Target, UDP-glucose dehydrogenase from Bacteroidota: MNKDKIAVIGLGYVGLPLARLFATKFNVVGFDINQSRIEALSNGIDATLEVEEEVLKSVLKTSQNDENGLICSSNLDDIKDCNYYIITVPTPIDKNNRPDLTPLYKSSETVAKVLKKGDIVIYESTVYPPV

Starting binder, a 71-residue minibinder: GERYRFVVLRAEEDRVEAIALPEADEDDDDEEELLERALQAAQGSEPVDLDEYPEYDELARILSREYRARQ

Predicted complex (target, then binder):
């Protein structure tokens, strides 16, 4: 358990609460390409108002280490040592009532750049099953 | 209502393949517990078929292609 390092890919309204919650039990890196978002989160500020400042600060770490907690980053070098990659990017509905998978494709290509043998990738399915 | 499931994949020697499809239990208290079950399932699972989930089958193919190309 303490050897597991978890990347949460996408720190929107779904990913950030999950990253914070998991940081109470795991060593977590929250990854997002939005550098302004990362800077705000690293100071305890969630502009989406999903996570209270004091709650977020309770899990934030100031440096990479093996302890439980959360580091927010937009740098791939900070997630290359993770062994779990949880992809929480949105799957918006397109004009034909079908999910737009472009964010999933892009985030998957990003994770593939650092993926190593034995690593785990987890997608949260928001796609409706076939009828 | 919407249905939620996790798709768990593992990077192997030359491909990325699905190894678990943890069930969404509608009696589960929250998403945290379902995700923790997904992490536990990843530790001892065997390959599973994605025939019923073509979108995730395509994602596994994308991961495998990019993973293999970078080795």
């Amino acid at each position: 358990m303490n050897k597991d390092k978890i990347a949460v890919i996408g720190l929107g309204y779904v990913g950030l609460p999950l990253a914070r919650l998991f940081a109470t039990k795991f060593n977590v890196v929250g990854f997002d390409i939005n550098q302004s978002r990362i800077e705000a989160l690293s100071n305890g500020i969630d502009a989406t108002l999903e996570v209270e400042e004091e709650v977020l600060k309770s899990v934030l770490k100031t440096s990479q280490n093996d302890e439980n907690g959360l580091i927010c980053s937009s740098n791939l070098d900070d997630i290359k040592d993770c062994n779990y990659y949880i992809i929480t990017v949105p799957t918006p509905i397109d004009k034909n009532n079908r999910p737009d998978l472009t964010p999933l494709y892009k985030s998957s290509e990003t994770v593939a750049k650092v993926l190593k043998k034995g690593d785990i990738v987890i997608y949260e399915s928001t796609v409706y099953p076939p009828v | 209502g919407e249905r939620y499931r996790f798709v768990v994949l593992r990077a192997e020697e030359d491909r990325v393949e699905a190894i678990a499809l943890p069930e969404a239990d509608e009696d589960d208290d929250d998403e945290e517990e379902l995700l923790e079950r997904a992490l536990q399932a990843a530790q001892g699972s065997e390959p599973v078929d994605l025939d019923e989930y073509p979108e995730y089958d395509e994602l596994a193919r994308i991961l495998s292609r990019e993973y293999r190309a970078r080795q």

The site centered on the target strand running from G118 to V127, which paired backbone to backbone with the binder's first strand. On one side of this sheet, binder helix 1 lay against target F22, F26, Y84 and I122. On the other, binder helix 2 covered target Y123 and the helix spanning L104 to K113. All structures and binding outcomes here were computed by a model, and none was measured experimentally.

The first design carried L39→E, E66→D and R70→G, and predicted affinity decreased. Binder L39 had sat among target F22, F26, Y84 and I122. Glutamate gave up that packing and put a negative charge near target D4, a likely cost. Binder D66 remained near the like charge of target E109, and G70 lost the arginine's hold on target K113. The starting sequence remained the working design.

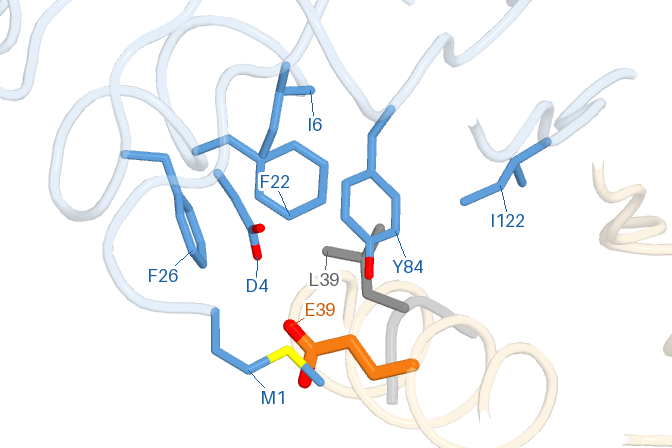
L39→E near target D4, F22, F26, Y84 and I122, with the old side chain gray, the new one orange and target residues blue. These views use one predicted model apiece and draw its polar contacts as dashes; the discussion ignores those that don't recur across predictions.

With E2→G and E52→Y, predicted affinity was essentially unchanged, and neither was kept. Both were in binder loops that had no steady contact with the target. The glycine only grazed target Y128, and the tyrosine found no partner.

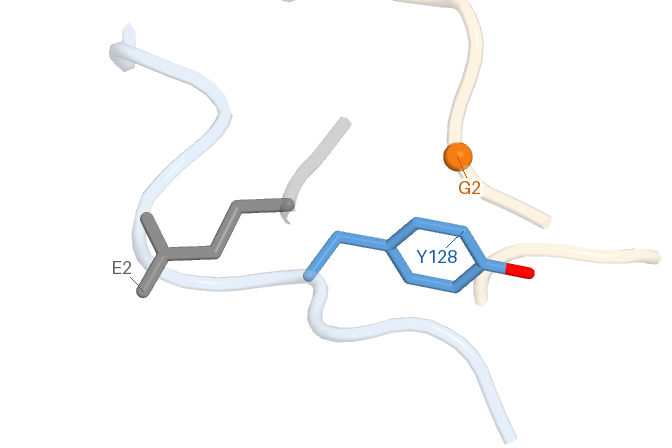
E2→G beside target Y128, with the old binder laid onto the new pose.

The combination L9→F, E31→R and L39→M was predicted to improve binding, and it became the working design. In binder helix 1, E31 had faced the like charge of target E124, and arginine turned that repulsion into a salt bridge, plausibly contributing to the gain. Binder M39 stayed in the hydrophobic patch, reaching target I6 as well as F22 and Y84. Binder F9 kept the leucine's backbone bond to target V121 and its packing against Y123.

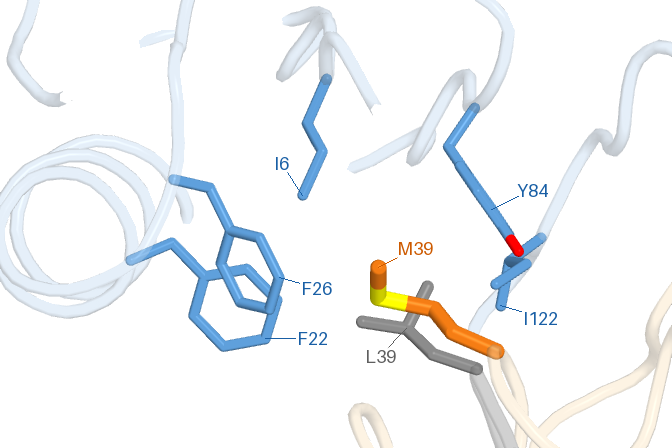
L39→M among target I6, F22, F26, Y84 and I122.

Predicted affinity increased with Y4→R, A11→V, I19→V and L35→F, and all four entered the working design. Binder Y4 had only brushed target E124, whereas arginine formed a salt bridge with it. Binder V11 kept the backbone bonds to target G118 and D119 and added packing on L115, K116, K117 and D119. Binder F35 put a larger side chain against the leucine's partners, target L18, F22, I86 and I122, while V19 made no steady contact. No mutation could be credited alone.

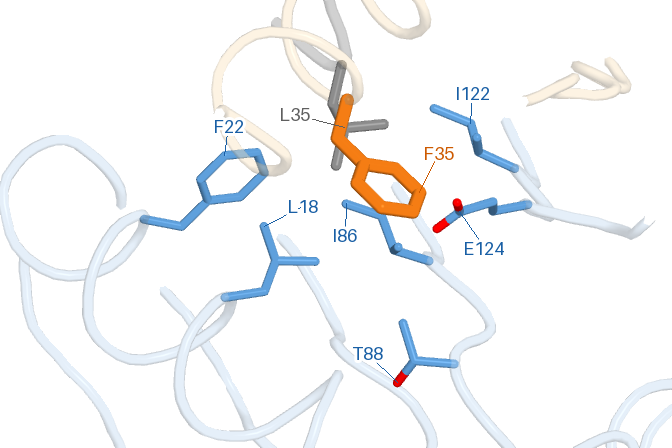
L35→F among target L18, F22, I86, T88, I122 and E124.

A design with V7→F, F9→V and E36→F was computed to be unfavorable and was dropped. Strand pairing survived, and binder F7 still lay on target Y123, but the short V9 no longer reached that ring. Binder F36 touched target K25 and F26 without the glutamate's salt bridge to K25. Either loss may have mattered.

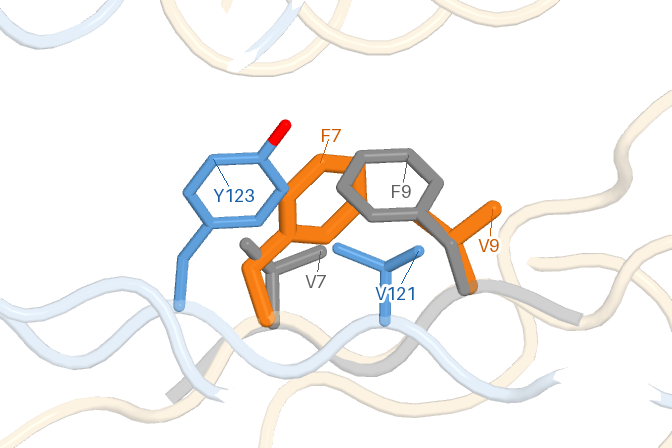
V7→F and F9→V beside target V121 and Y123.

A42→L, E52→K and E55→K together were predicted to impair binding and were not retained. Binder L42 rested on target I120 as alanine had, K52 stayed out of contact, and K55 packed on target L101 and Y128, where glutamate had contributed little. These contacts did not explain the decline, though binder F35 and E36 lost some packing, perhaps because the bulkier leucine shifted helix 1.

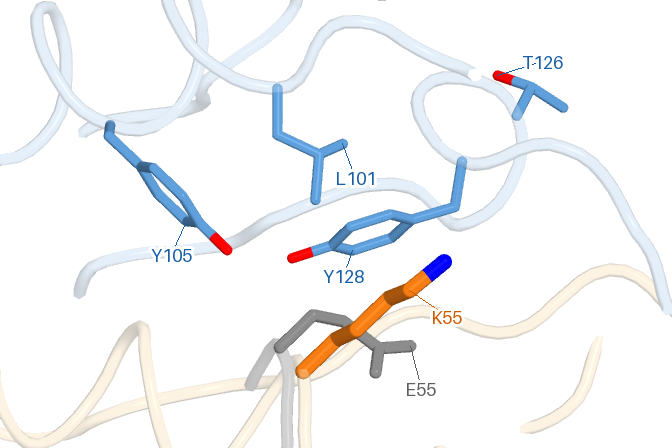
E55→K near target L101, Y105, T126 and Y128.

Predicted affinity decreased with R4→S, L63→M and E66→Q, so the working design stood. Serine replaced the salt bridge to target E124 with a hydrogen bond, a plausible weakening. In binder helix 2, M63 kept the leucine's partners and added target A112, while Q66 removed the like charge near target E109. Any benefit from those two was outweighed.

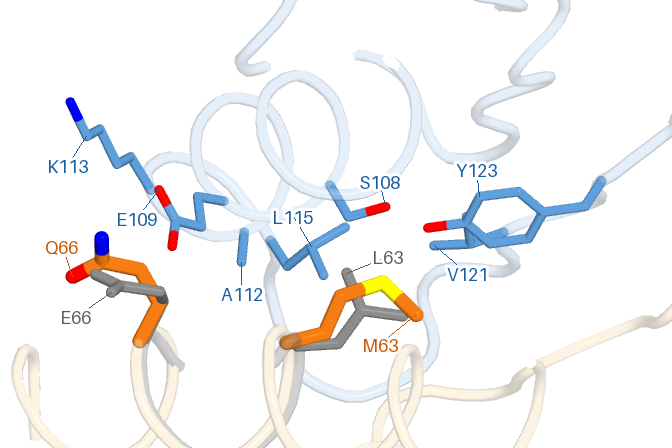
L63→M and E66→Q near target S108, E109, A112, K113, L115, V121 and Y123.

L59→Y with R70→N was computed to be about neutral and was not adopted. Tyrosine met the same target residues as leucine, namely L104, Y105 and Y123. Asparagine still touched target K113 but lost the hydrogen bonds to the K113 and L115 backbone, which suggested that those bonds were not essential.

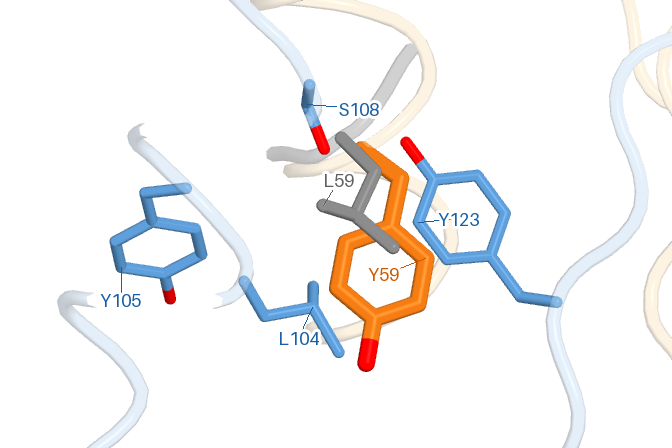
L59→Y against target L104, Y105, S108 and Y123.

The set V16→A, Y56→H, L59→Y and L63→F was predicted to impair binding severely and was discarded. Binder F63 spread onto target V111, A112 and L115, but Y59 and V7 lost target Y123, and H56 nearly let go of target S125. Binder position 16 had hardly touched the target even as valine. Since Y59 had been tolerated earlier, two neighboring rings at 59 and 63 may have crowded this face, despite the added contacts.

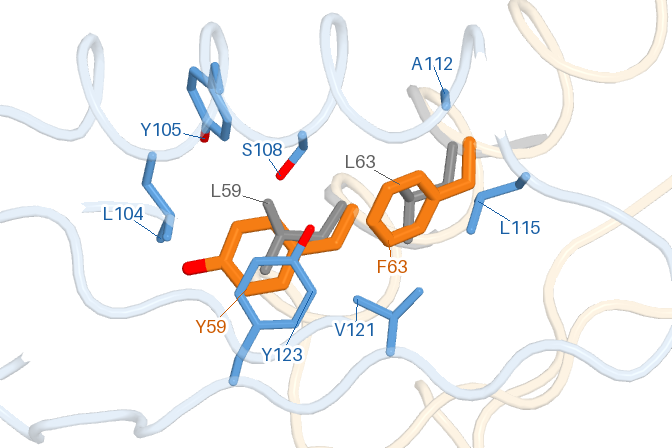
L63→F and L59→Y near target L104, Y105, S108, A112, L115, V121 and Y123.

F6→Y and R31→V were computed to be unfavorable as a pair and were left out. The tyrosine kept contact with target E124 and added I122. The valine, short and uncharged, lost the arginine's salt bridge to target E124 and its packing on V14, which seemed the likelier cause.

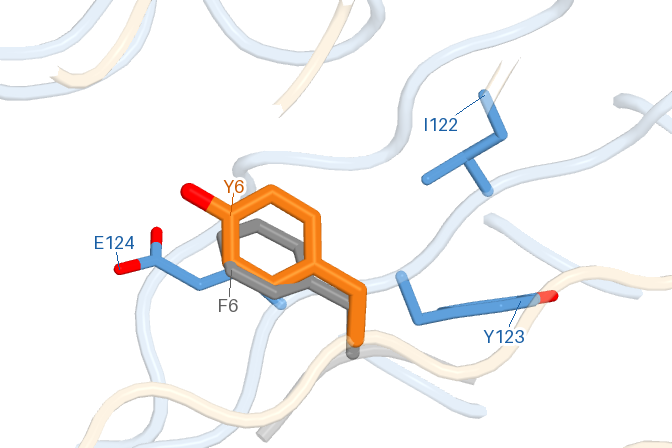
F6→Y beside target I122, Y123 and E124.

With V8→A, R31→P and E52→A, predicted affinity decreased, and the working design was unchanged. Proline also removed the bridge to target E124, and it can disturb a helix. In the binder strand, alanine was too small to keep the valine's packing on target I122. Binder position 52 again made no steady contact.

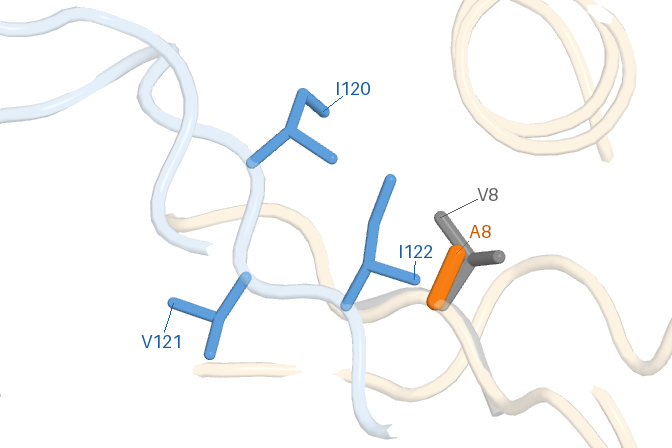
V8→A beside target I120, V121 and I122.

F9→R, E58→Q and E66→L were computed to be highly unfavorable and were not kept. The model could not place this binder reliably, so no new contacts could be read. Binder F9 had lain on target Y123, E58 on Y105, and E66 on E109 and A112. Burying a charge at position 9 was one possible cause.

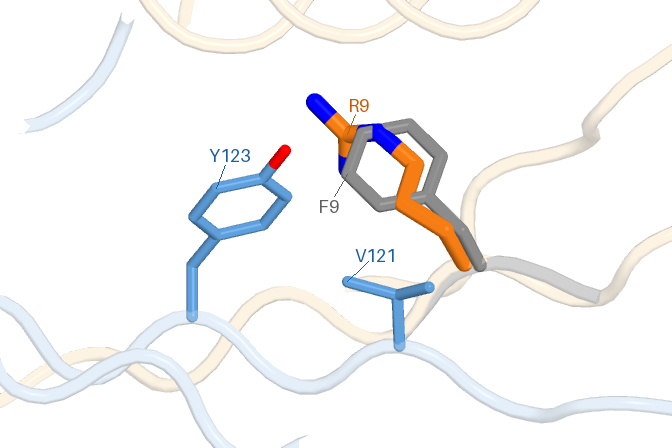
F9→R with target V121 and Y123.

Predicted affinity decreased sharply for V8→P, F9→L and E32→A, which were set aside. Binder L9 kept its bond to target V121 and its packing on Y123, and A32 still touched target L21 and F22. Binder P8, however, lost the valine's packing on target I122, and V7 came off Y123. Proline lacks a backbone NH and fits strands poorly, so it may have distorted the sheet.

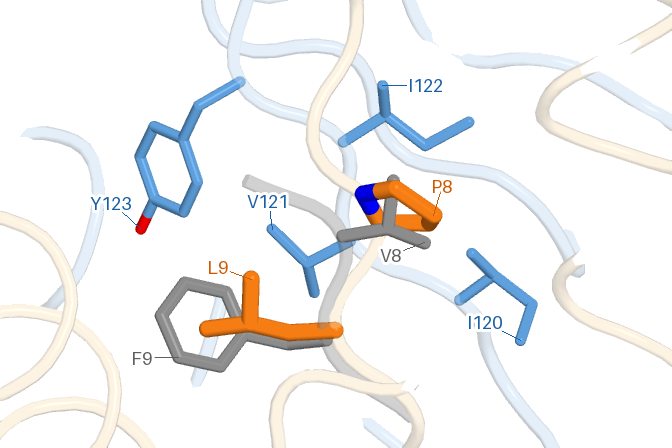
F9→L and V8→P along target I120, V121, I122 and Y123.

M39→Y, Y67→E and R70→D were predicted to impair binding greatly and went no further. Binder Y39 hydrogen-bonded to target D4 but lost I6, F22 and I122, as though it were too bulky or polar for the methionine's place. Binder Y67 had packed on target L115 and K116, and R70 on K113. Neither acidic replacement held a steady contact, leaving the end of helix 2 unanchored.

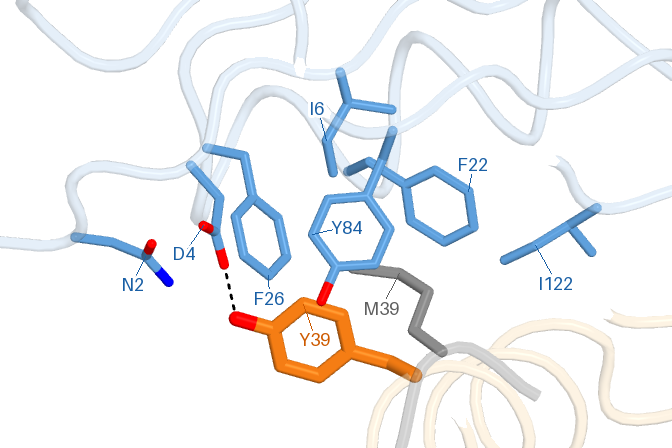
M39→Y near target N2, D4, I6, F22, F26, Y84 and I122.

A design combining F6→L, F9→S, E13→D and Y56→Q was computed to be unfavorable and was not carried forward. Binder L6 still touched target E124, D13 kept the salt bridge to target K117, and Q56 hydrogen-bonded to target S125. The clearest loss was at position 9, where serine, like valine before it, kept the backbone bond but could not cover target Y123.

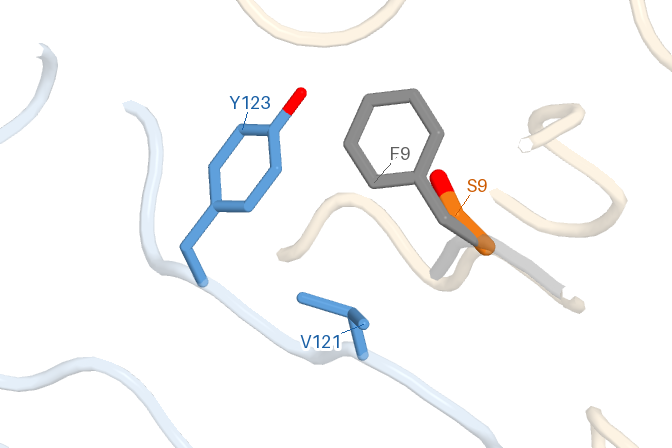
F9→S beside target V121 and Y123.

For E2→R and F6→N, predicted affinity increased, and the pair joined the working design. Binder E2 had lacked a steady partner, whereas arginine packed on target T126 and Y128 and hydrogen-bonded to Y128. Binder N6 touched target I122 instead of E124, and R31 now packed on E124 as well as bridging to it. Glycine at position 2 had made no apparent difference, so the arginine's reach probably mattered more than removal of the acid, though N6 may have shared in the gain.

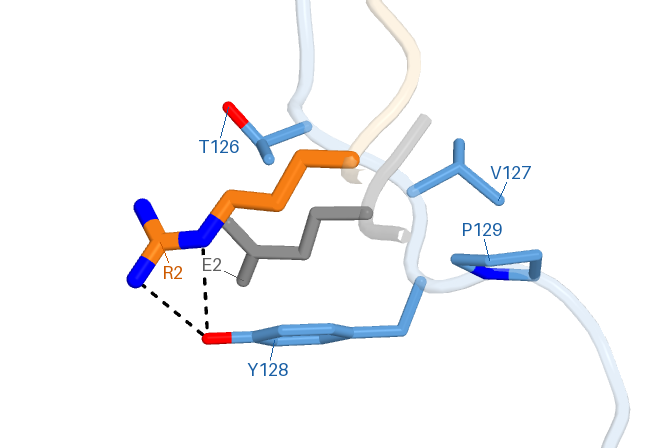
E2→R beside target T126, V127, Y128 and P129.

F35→A with L59→P was predicted to impair binding strongly, and both were rejected. Of the ring's partners, target L18, F22, I86 and I122, alanine kept only F22, probably leaving a cavity. Proline retained the leucine's contacts but may have strained binder helix 2. Farther away, binder R2 and R3 lost contacts with target T126 to Y128.

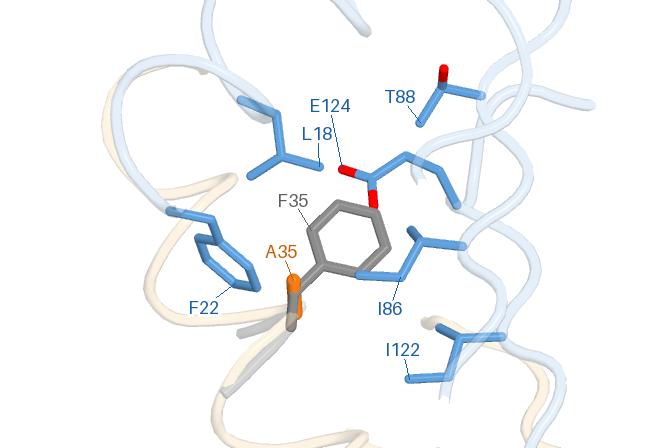
F35→A among target L18, F22, I86, T88, I122 and E124.

R3→Q, V8→A and E66→D brought a large decrease in predicted affinity and were not kept. Binder position 3 lost its backbone bond to target V127, and neighboring R2 came off target T126 and Y128, suggesting that the end of the paired strand had frayed. Binder A8 again fell short of target I122. Binder D66 kept target A112 and moved clear of E109, which did not rescue the design.

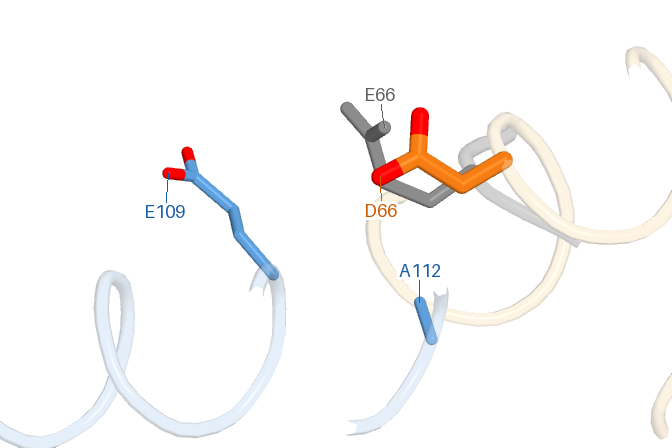
E66→D near target E109 and A112.

The best design overall carried E2→R, Y4→R, F6→N, L9→F, A11→V, I19→V, E31→R, L35→F and L39→M. Its modelled interface was confident, and its predicted affinity was far higher than at the start.

Final sequence: GRRRRNVVFRVEEDRVEAVALPEADEDDDDREELFERAMQAAQGSEPVDLDEYPEYDELARILSREYRARQ

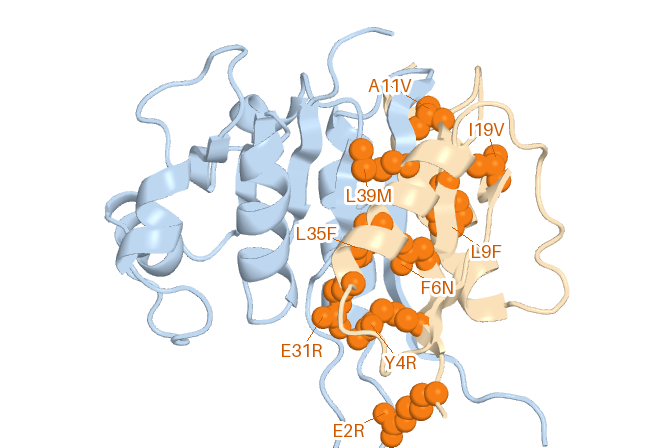
The final complex, with the target pale blue, the binder pale orange and side chains that differ from the start as orange spheres.

The predictions favored a binder strand paired along target G118 to V127 through the backbones of binder positions 3, 5, 7, 9 and 11. Its side chains did best with valine at 8 against target I122, a large hydrophobe at 9 over Y123, and valine at 11 by L115. Charge was favored at the edges, with arginines at binder 4 and 31 meeting target E124, arginine at 2 reaching Y128, and acids at 13 and 36 facing K117 and K25.

In binder helix 1, the model favored phenylalanine at 35 and flexible methionine at 39 for the hydrophobic patch around target F22. In helix 2, it favored leucine at 63, leucine or tyrosine at 59, and tyrosine at 67 against target L115 and K116. Because mutations came in groups, each preference remained an inference. On that evidence, the changes to avoid were proline in the paired strand or helices, small residues at 8, 9 or 35, charge at 9 or 39, tyrosine at 39, paired rings at 59 and 63, and loss of the salt bridges to target E124.